Target, an XRE family transcriptional regulator (possibly a single domain of it): MSKEQFSFNKGWSQVKNGDISECRAKLMAALGINTRMAFLNRLKGEVEPKVSEAKAIEAVFAEYGIKQVWGGV

Starting design, a 77-residue minibinder: SLGRVFSDDETDDAIRDLELYAGFDAAQLRSMIRNRDRSSSDFADLLAIYRFFRDDGDAPFRRLARAAEIVASAILQ

Computed backbone of the complex, before any changes:
Amino acid sequence: MSKEQFSFNKGWSQVKNGDISECRAKLMAALGINTRMAFLNRLKGEVEPKVSEAKAIEAVFAEYGIKQVWGGV
Amino acid sequence: SLGRVFSDDETDDAIRDLELYAGFDAAQLRSMIRNRDRSSSDFADLLAIYRFFRDDGDAPFRRLARAAEIVASAILQ
Repeated sequence: MSKEQFSFNKGWSQVKNGDISECRAKLMAALGINTRMAFLNRLKGEVEPKVSEAKAIEAVFAEYGIKQVWGGV
Repeated sequence: SLGRVFSDDETDDAIRDLELYAGFDAAQLRSMIRNRDRSSSDFADLLAIYRFFRDDGDAPFRRLARAAEIVASAILQ
């Protein structure tokens, strides 16, 4: 499977600069991770998310009005 | 490579990218450069970002790896 489909970099790239720090914290909490490298590996799609994790990620992005979440570049 | 010298402007831009996209503290990074501090977990994270993402297919990750290269190079001077 392509890791691009597991990446939420598409959603991430749409977050306004003033919201980036808060959004990162919410995504890390939603995924239960606490390290920078774990976040980056999830962001780029190195780890296939569980259905519950994918829904939580989508919910975080929805708080910022972002509906196109999944994909790289 | 980590042995290169980069301009002050390149270093400032790299610090901003690392702060915004990877959650580094800009003051901490500047302190590490000033003190050549290689002992912190932040330095280990810079090396990991450089090593794992330098050839990534996605331009944003390559940009982040370049930022890590620049700051790690400055610390290693």

The site is a largely helical face of the target, where nonpolar Met37, Leu40 and Leu43 lie between positively charged Arg36 and Lys44. Binder helix 3 lays Ala48, Ile49 and Phe53 against the nonpolar patch, and helix 4 adds Phe61 and Leu64. The binder's Asp42 and Asp45 form salt bridges with Arg36, and its Asp56 with Lys44. The end of binder helix 1 meets target Ile20, Arg24 and Arg36.

None of these binders has been made or tested, so all structures and binding effects are computed predictions. Each variant is built from, and compared with, the best design so far, called the working design. Edits always refer to the binder.

## Variant 1

Which way is Ile49Met/Leu64Ala predicted to shift affinity?

Result: Downward; affinity likely drops sharply. In the working design, Ile49 rests on target Met37 and Leu40, and Leu64 also meets Leu40. The variant cannot be placed reliably on the target, so its contacts are unknown. A more flexible methionine and a much shorter alanine may loosen the packing around Leu40.

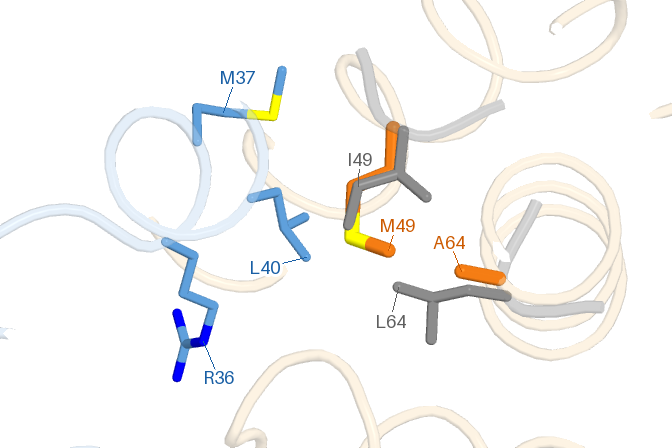
Ile49Met/Leu64Ala near target Arg36, Met37 and Leu40, with old side chains gray, new ones orange and target residues blue. Each close-up shows one of several predicted models, with close polar atoms joined by dashes; the description keeps to bonds found in a majority of the models.

## Variant 2

With Leu20Ile/Gly23Ile, would you expect a stronger or weaker binder?

Result: Weaker, by prediction. Ile23 fits against target Arg24, Arg36 and Phe39, and its backbone hydrogen-bonds to Arg36. However, position 20 loses its backbone hydrogen bond to Arg24, and binder Leu64 leaves Leu40. Isoleucine branches close to the backbone and may distort the end of helix 1 or the following loop.

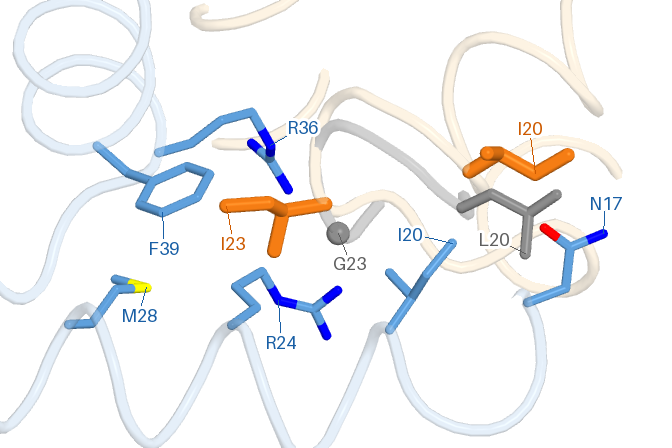
Leu20Ile/Gly23Ile beside target Ile20, Arg24, Arg36 and Phe39.

## Variant 3

Would Gly23Gln/Phe53Tyr change how the binder is predicted to hold the target?

Result: Yes, it is expected to bind more weakly. Gln23 hydrogen-bonds to target Arg24 and Arg36. Tyr53 gains a hydrogen bond to Asn41 but gives up the Met37 contact that phenylalanine makes. The new bonds may not repay the cost of taking polar groups out of water, or of losing a flexible glycine.

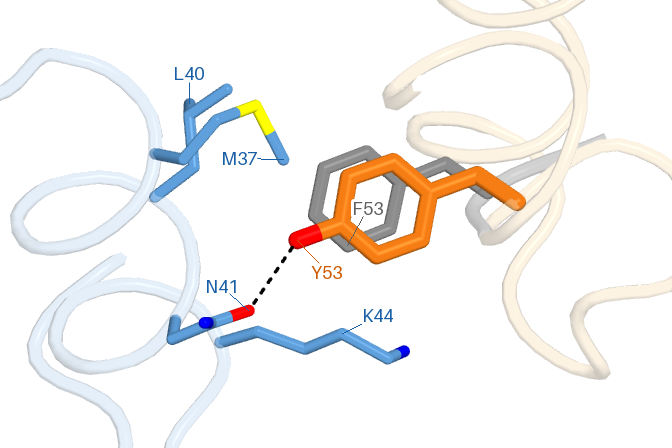
Phe53Tyr among target Met37, Leu40, Asn41 and Lys44.

## Variant 4

Would Phe61Trp/Leu64Gln be worth keeping for binding purposes?

Result: No, predicted binding declines steeply. Trp61 keeps phenylalanine's contacts with target Leu43 and Lys44 and also reaches Asn9, while Gln64 no longer holds Leu40. The larger ring could crowd the site, or polar glutamine could disturb nonpolar packing; the pair does not separate these possibilities.

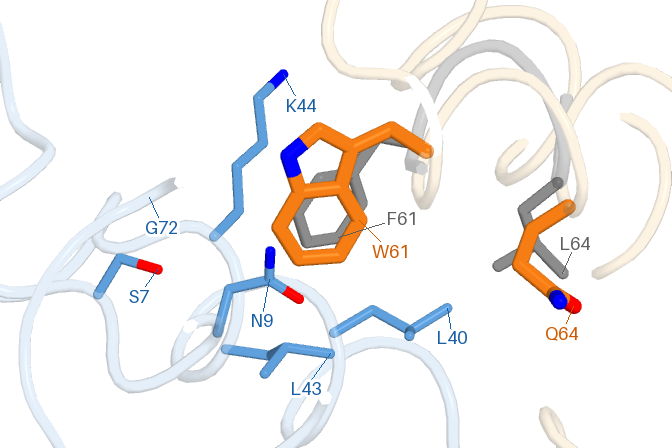
Phe61Trp/Leu64Gln near target Asn9, Leu40, Leu43 and Lys44.

## Variant 5

Is the Glu19Gln/Phe61Asp variant predicted to bind more strongly?

Result: No, it appears to bind far more weakly. The model finds no dependable bound arrangement. Glu19 only grazes target Arg24 in the working design, whereas Phe61 lies against Leu43 and Lys44, so replacing the ring with a short, charged side chain is the likelier cause.

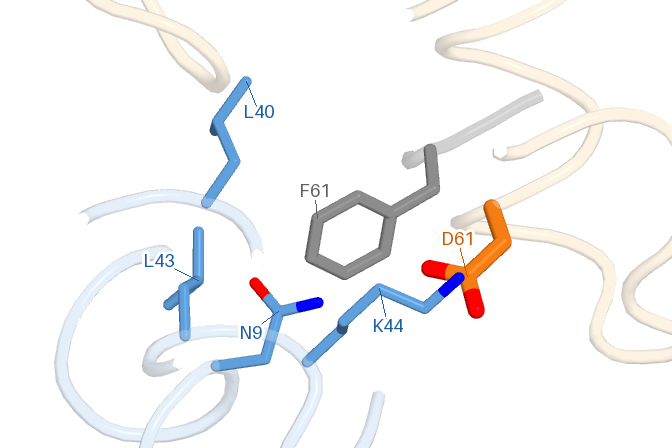
Phe61Asp near target Asn9, Leu40, Leu43 and Lys44.

## Variant 6

Does Arg54Lys/Pro60Phe favour or disfavour binding in the model?

Result: It strongly favours predicted binding. Pro60 hardly reaches target Asn9, but Phe60 settles against Trp12 and Leu43, and binder Asp58 gains a hydrogen bond to Asn9. Position 54 makes no lasting contact with either side chain. The gain probably comes from the new ring covering nonpolar surface, though it is not tested alone. Both edits enter the working design.

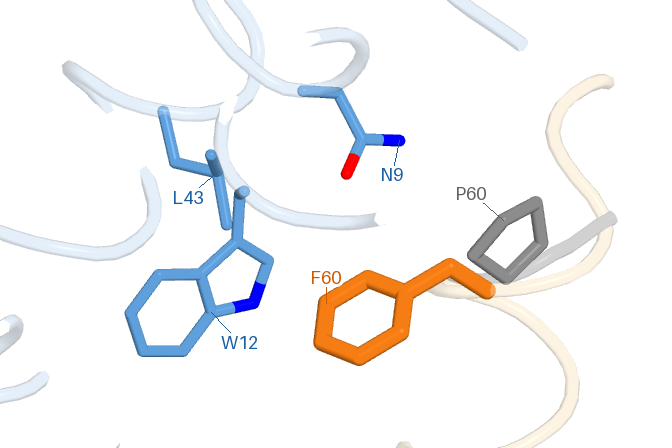
Pro60Phe beside target Asn9, Trp12 and Leu43.

## Variant 7

Predict the direction in which Asp17Thr/Phe52Asp shifts affinity.

Result: Upward; affinity likely rises. Position 17 stays clear of the target. Phe52 only brushes target Met37, and Asp52 brushes Met37 and Lys44. Binder Asp56 stops packing against Lys44 but keeps its salt bridge. These contacts do not explain the gain, although an acid may suit the positive surroundings. Both edits are carried forward.

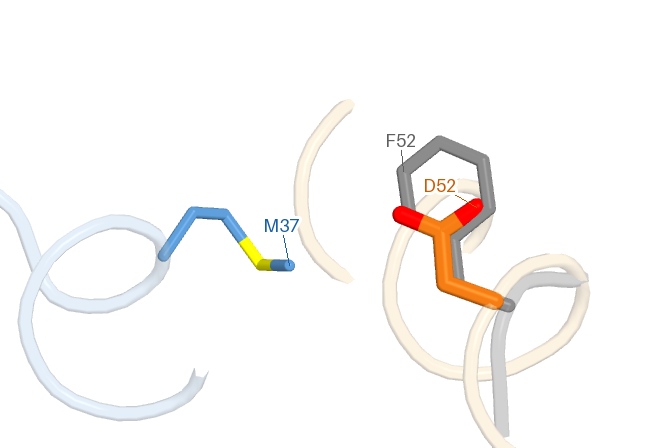
Phe52Asp near target Met37.

## Variant 8

Would you expect Glu19Gly/Phe60Leu to give a stronger or weaker binder?

Result: Weaker, in the model. Leu60 only skims target Trp12 and Leu43, where phenylalanine sits snugly. Binder Leu20 and Leu64 also lose packing, though Asp45 gains Met37. Leucine may be too small to replace the ring, and glycine at the peripheral position 19 may destabilize helix 1.

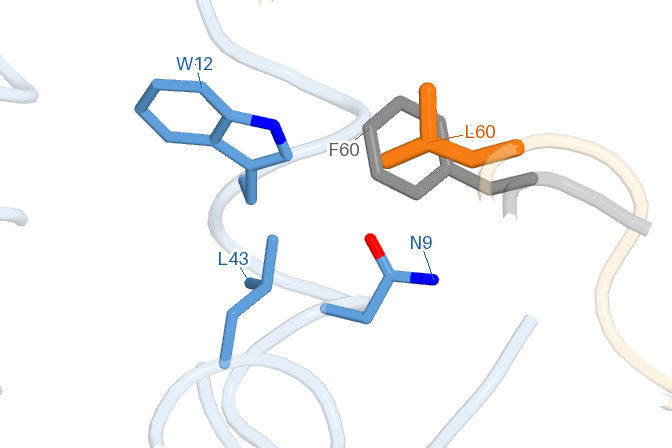
Phe60Leu beside target Asn9, Trp12 and Leu43.

## Variant 9

Would Ser39Thr/Arg51Asn/Asp58Ile make any difference to predicted binding?

Result: Yes, the binder is expected to bind more strongly. Position 58 trades its hydrogen bond to target Asn9 for packing against Glu4 and Gly72. Binder Phe60 and Phe61 now meet Asn9, and Asp45 meets Met37, while Phe60 leaves Leu43 and Leu64 leaves Leu40. Positions 39 and 51 have no persistent target contact, so Ile58 is the plausible, though unproven, source. All three edits join the working design.

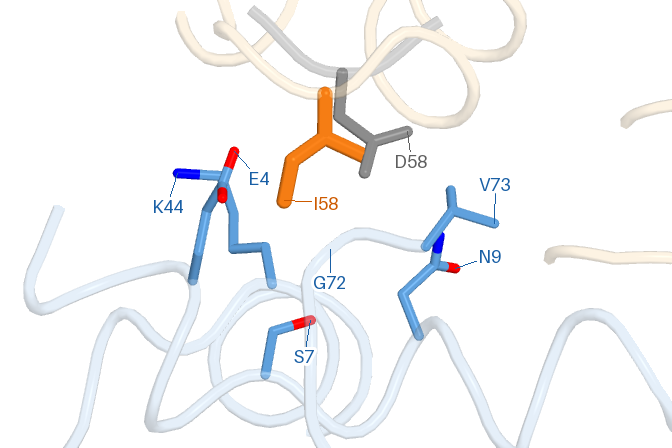
Asp58Ile near target Glu4, Asn9 and Gly72.

## Variant 10

If Asp42Gln/Phe61Glu were adopted, would it be worth keeping for binding?

Result: No, computed binding falls a long way. Neutral Gln42 cannot keep the salt bridge with target Arg36. Glu61 forms one with Lys3 and still touches Lys44, but abandons Asn9 and Leu43, and binder Phe53 slips off Met37. The new charge pair seems a poor exchange for these losses.

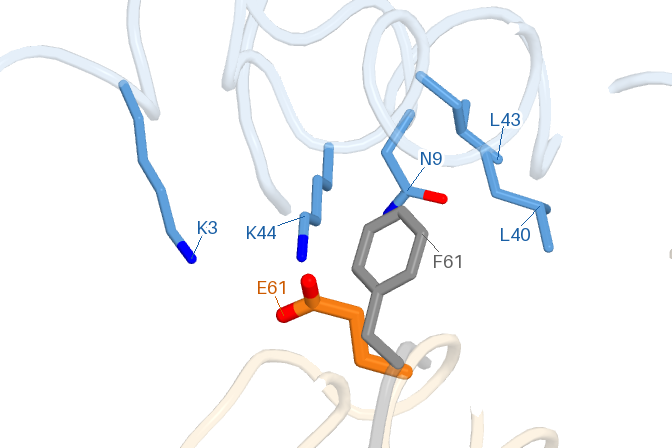
Phe61Glu near target Lys3, Asn9, Leu43 and Lys44.

## Variant 11

Is Glu19Lys/Phe61His predicted to strengthen binding?

Result: No, binding appears much weaker. His61 still meets target Leu43 and Lys44 but not Asn9. Binder Phe53 loses Met37, and Asp56 loses its salt bridge with Lys44. Histidine's smaller, more polar ring may fill this spot poorly. Lys19 makes only marginal contact, though it brings a positive charge toward target Arg24.

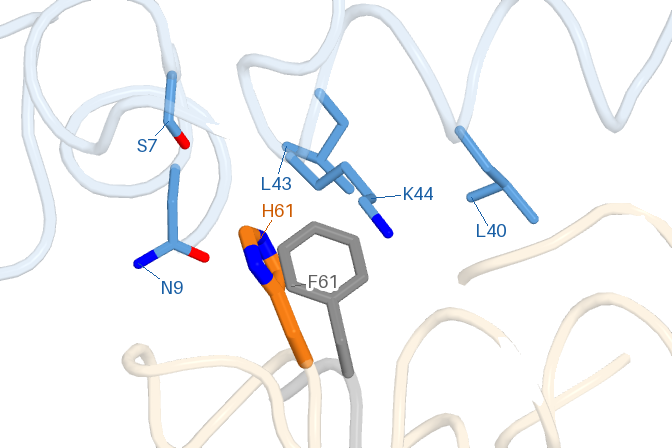
Phe61His near target Asn9, Leu43 and Lys44.

## Variant 12

Comment on whether Leu20Met/Ala22Glu should favour or disfavour binding.

Result: It disfavours binding in the prediction. Glu22 gains a salt bridge with target Arg24 and touches Leu40. Met20 still lies against Asn17 and Ile20 but loses the backbone hydrogen bond to Arg24. Binder Asp45 and Ile49 leave Met37, and Ile58 leaves Glu4, while helix 4 gains contact with Leu40 and Leu43. The longer side chains may shift the binder into a poorer overall fit.

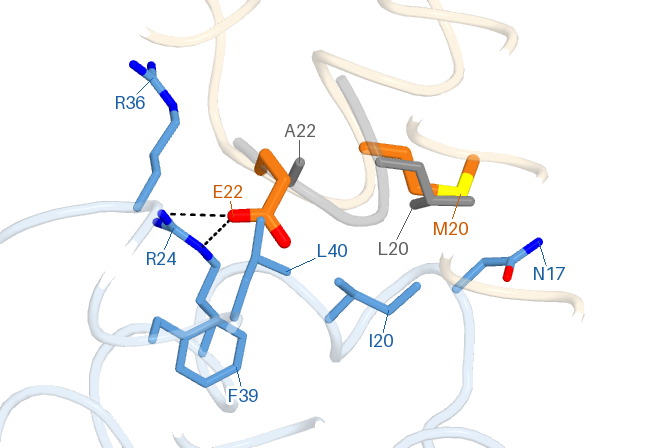
Leu20Met/Ala22Glu among target Asn17, Ile20, Arg24, Arg36 and Leu40.

## Variant 13

In which direction would you expect Ala22Asp/Phe61Glu to move affinity?

Result: Downward; affinity likely falls substantially. Asp22 keeps alanine's contacts with target Arg36 without adding a salt bridge. Glu61 touches Leu40 and Lys44 but loses Asn9 and Leu43. Binder Gly23 loses its backbone hydrogen bond to Arg36, and Asp45 and Ile49 leave Met37. A charge on this nonpolar patch is probably costly.

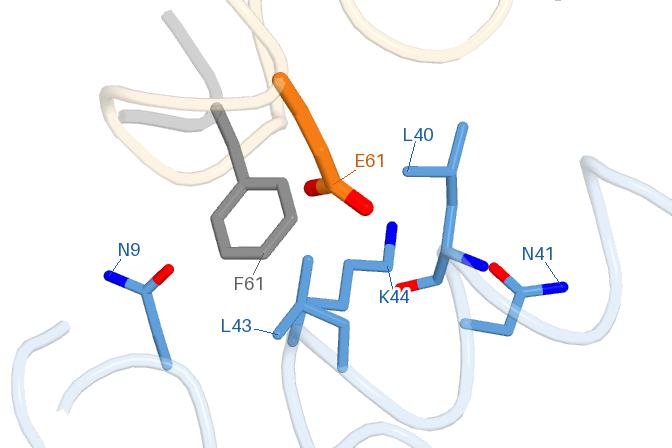
Phe61Glu near target Asn9, Leu40, Leu43 and Lys44.

## Variant 14

If Asp45Glu/Phe61Gln were made, would you predict a stronger or weaker binder?

Result: Much weaker, as modelled. Glu45 preserves the salt bridge with target Arg36 but no longer touches Met37. Gln61 retains only Lys44, losing Asn9 and Leu43. Since glutamine is neutral, the trouble at position 61 seems to go beyond charge to the loss of the phenyl ring.

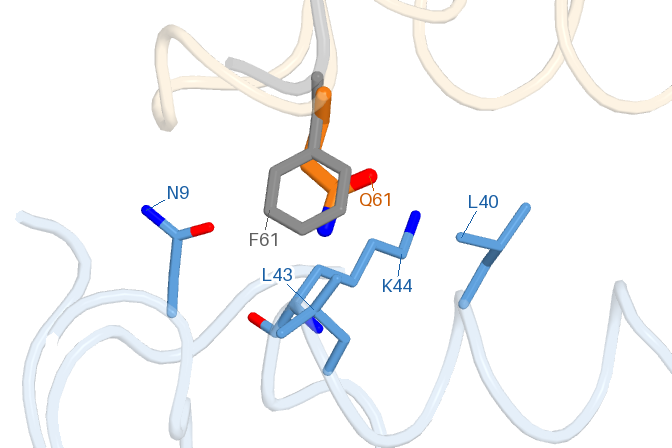
Phe61Gln near target Asn9, Leu43 and Lys44.

## Variant 15

Would Ile49Leu/Asp56Glu leave predicted binding any different from that of the working design?

Result: No, it is expected to be essentially the same. Leu49 covers target Met37 and Leu40 as isoleucine does. Glu56 keeps the Lys44 salt bridge and adds a hydrogen bond to Ser2, but approaches the like-charged Glu46. Both edits preserve side-chain character, and the small gains and losses may cancel. Neither is carried forward.

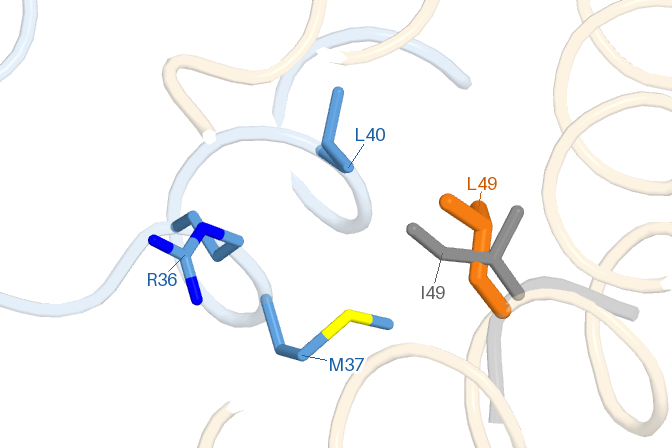
Ile49Leu beside target Arg36, Met37 and Leu40.

## Variant 16

For binding purposes, would Gly23Trp/Ile58Phe be worth adopting?

Result: No, predicted binding declines heavily. Trp23 spreads over target Arg24, Met28 and Arg36, and Phe58 adds Ser2 and Ser7 to isoleucine's contacts with Glu4 and Gly72. Binder Leu20 loses its backbone hydrogen bond to Arg24. The broader contact does not explain the drop; bulky rings may strain these binder loops.

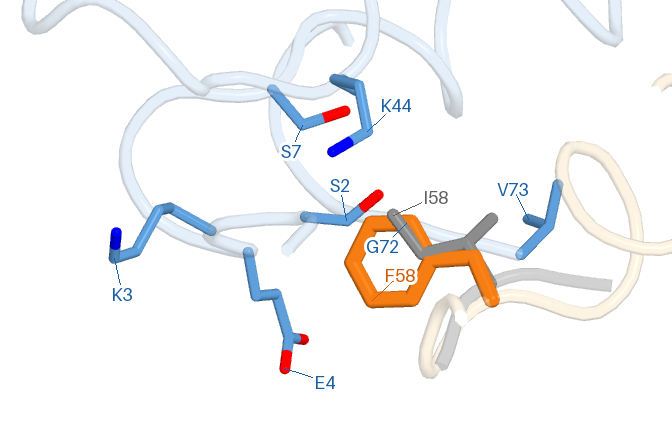
Ile58Phe among target Ser2, Glu4, Ser7 and Gly72.

## Variant 17

Is the Phe61Asp/Leu64Ile variant predicted to bind the target more tightly?

Result: No, it appears to bind far more weakly. Asp61 loses target Asn9 and Leu43 and scarcely reaches Lys44. Binder Phe53 and Phe60 lose contacts as well, suggesting that Phe61 helps seat the neighbouring rings. Position 64 gives up only a faint touch on Leu40, making it the less likely cause.

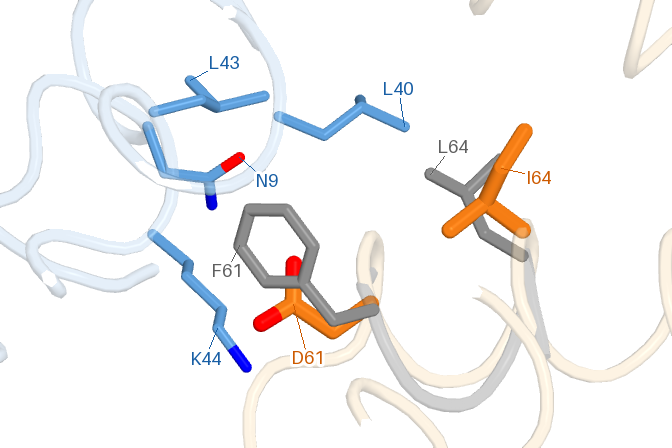
Phe61Asp/Leu64Ile near target Asn9, Leu40, Leu43 and Lys44.

## Variant 18

Does the model have Leu2Phe/Ile58Asp favouring or disfavouring binding?

Result: It disfavours predicted binding. Asp58 regains its hydrogen bond to target Asn9 but gives up Glu4 and Gly72. Binder Phe60 and Phe61 leave Asn9, while Phe60 returns to Leu43 and Leu64 to Leu40. With position 2 making no stable contact, this reversal supports the inference that Ile58 helps in variant 9.

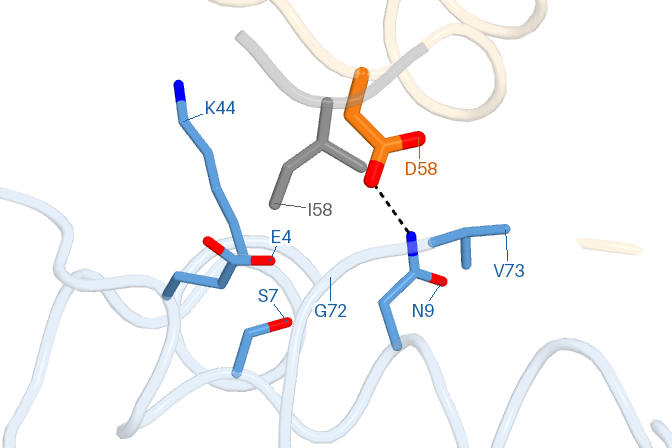
Ile58Asp near target Glu4, Asn9 and Gly72.

## What the target wants

The best design overall is variant 9, which carries Asp17Thr/Ser39Thr/Arg51Asn/Phe52Asp/Arg54Lys/Asp58Ile/Pro60Phe. It is confidently placed on the target and predicted to bind far better than the starting design.

Final sequence: SLGRVFSDDETDDAIRTLELYAGFDAAQLRSMIRNRDRTSSDFADLLAIYNDFKDDGIAFFRRLARAAEIVASAILQ

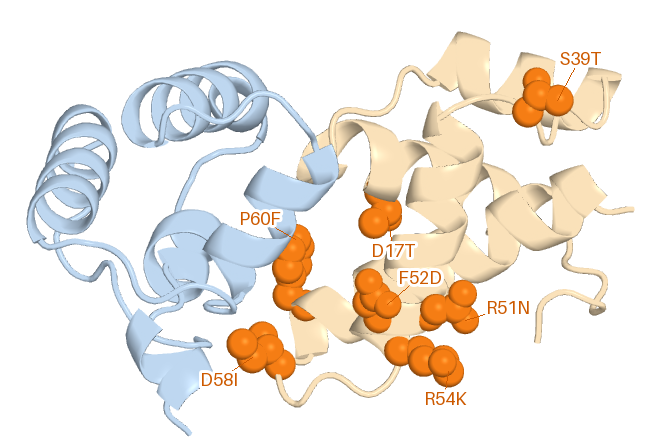
The whole final complex, with the target pale blue, the binder pale orange and side chains that differ from the start as orange spheres.

The predictions favour a nonpolar centre flanked by acids. Binder Ala48, Ile49 and Phe53 cover target Met37, with the latter two also on Leu40, and leucine appears acceptable at 49. Phenylalanine is favoured at 60, against Asn9 and Trp12, and at 61, against Asn9, Leu43 and Lys44. Isoleucine at 58 extends the interface to Glu4 and Gly72. Acids at 42 and 45 pair with Arg36, and one at 56 with Lys44. Leu20, Ala22 and Gly23 offer backbone hydrogen bonds to Arg24 and Arg36, with Tyr21 and Phe24 packing alongside.

Above all, the predictions argue against replacing Phe61: every variant that does so fares far worse, whether the substitute is acidic, polar or a larger ring. They also discourage shrinking Phe60, enlarging Gly23 or Ala22, and changing Leu20 or Leu64. Because no edit is made alone, these preferences are inferences, firmest where the pattern repeats. An added hydrogen bond or salt bridge is not by itself enough to improve predicted binding, especially when nonpolar packing is lost in exchange.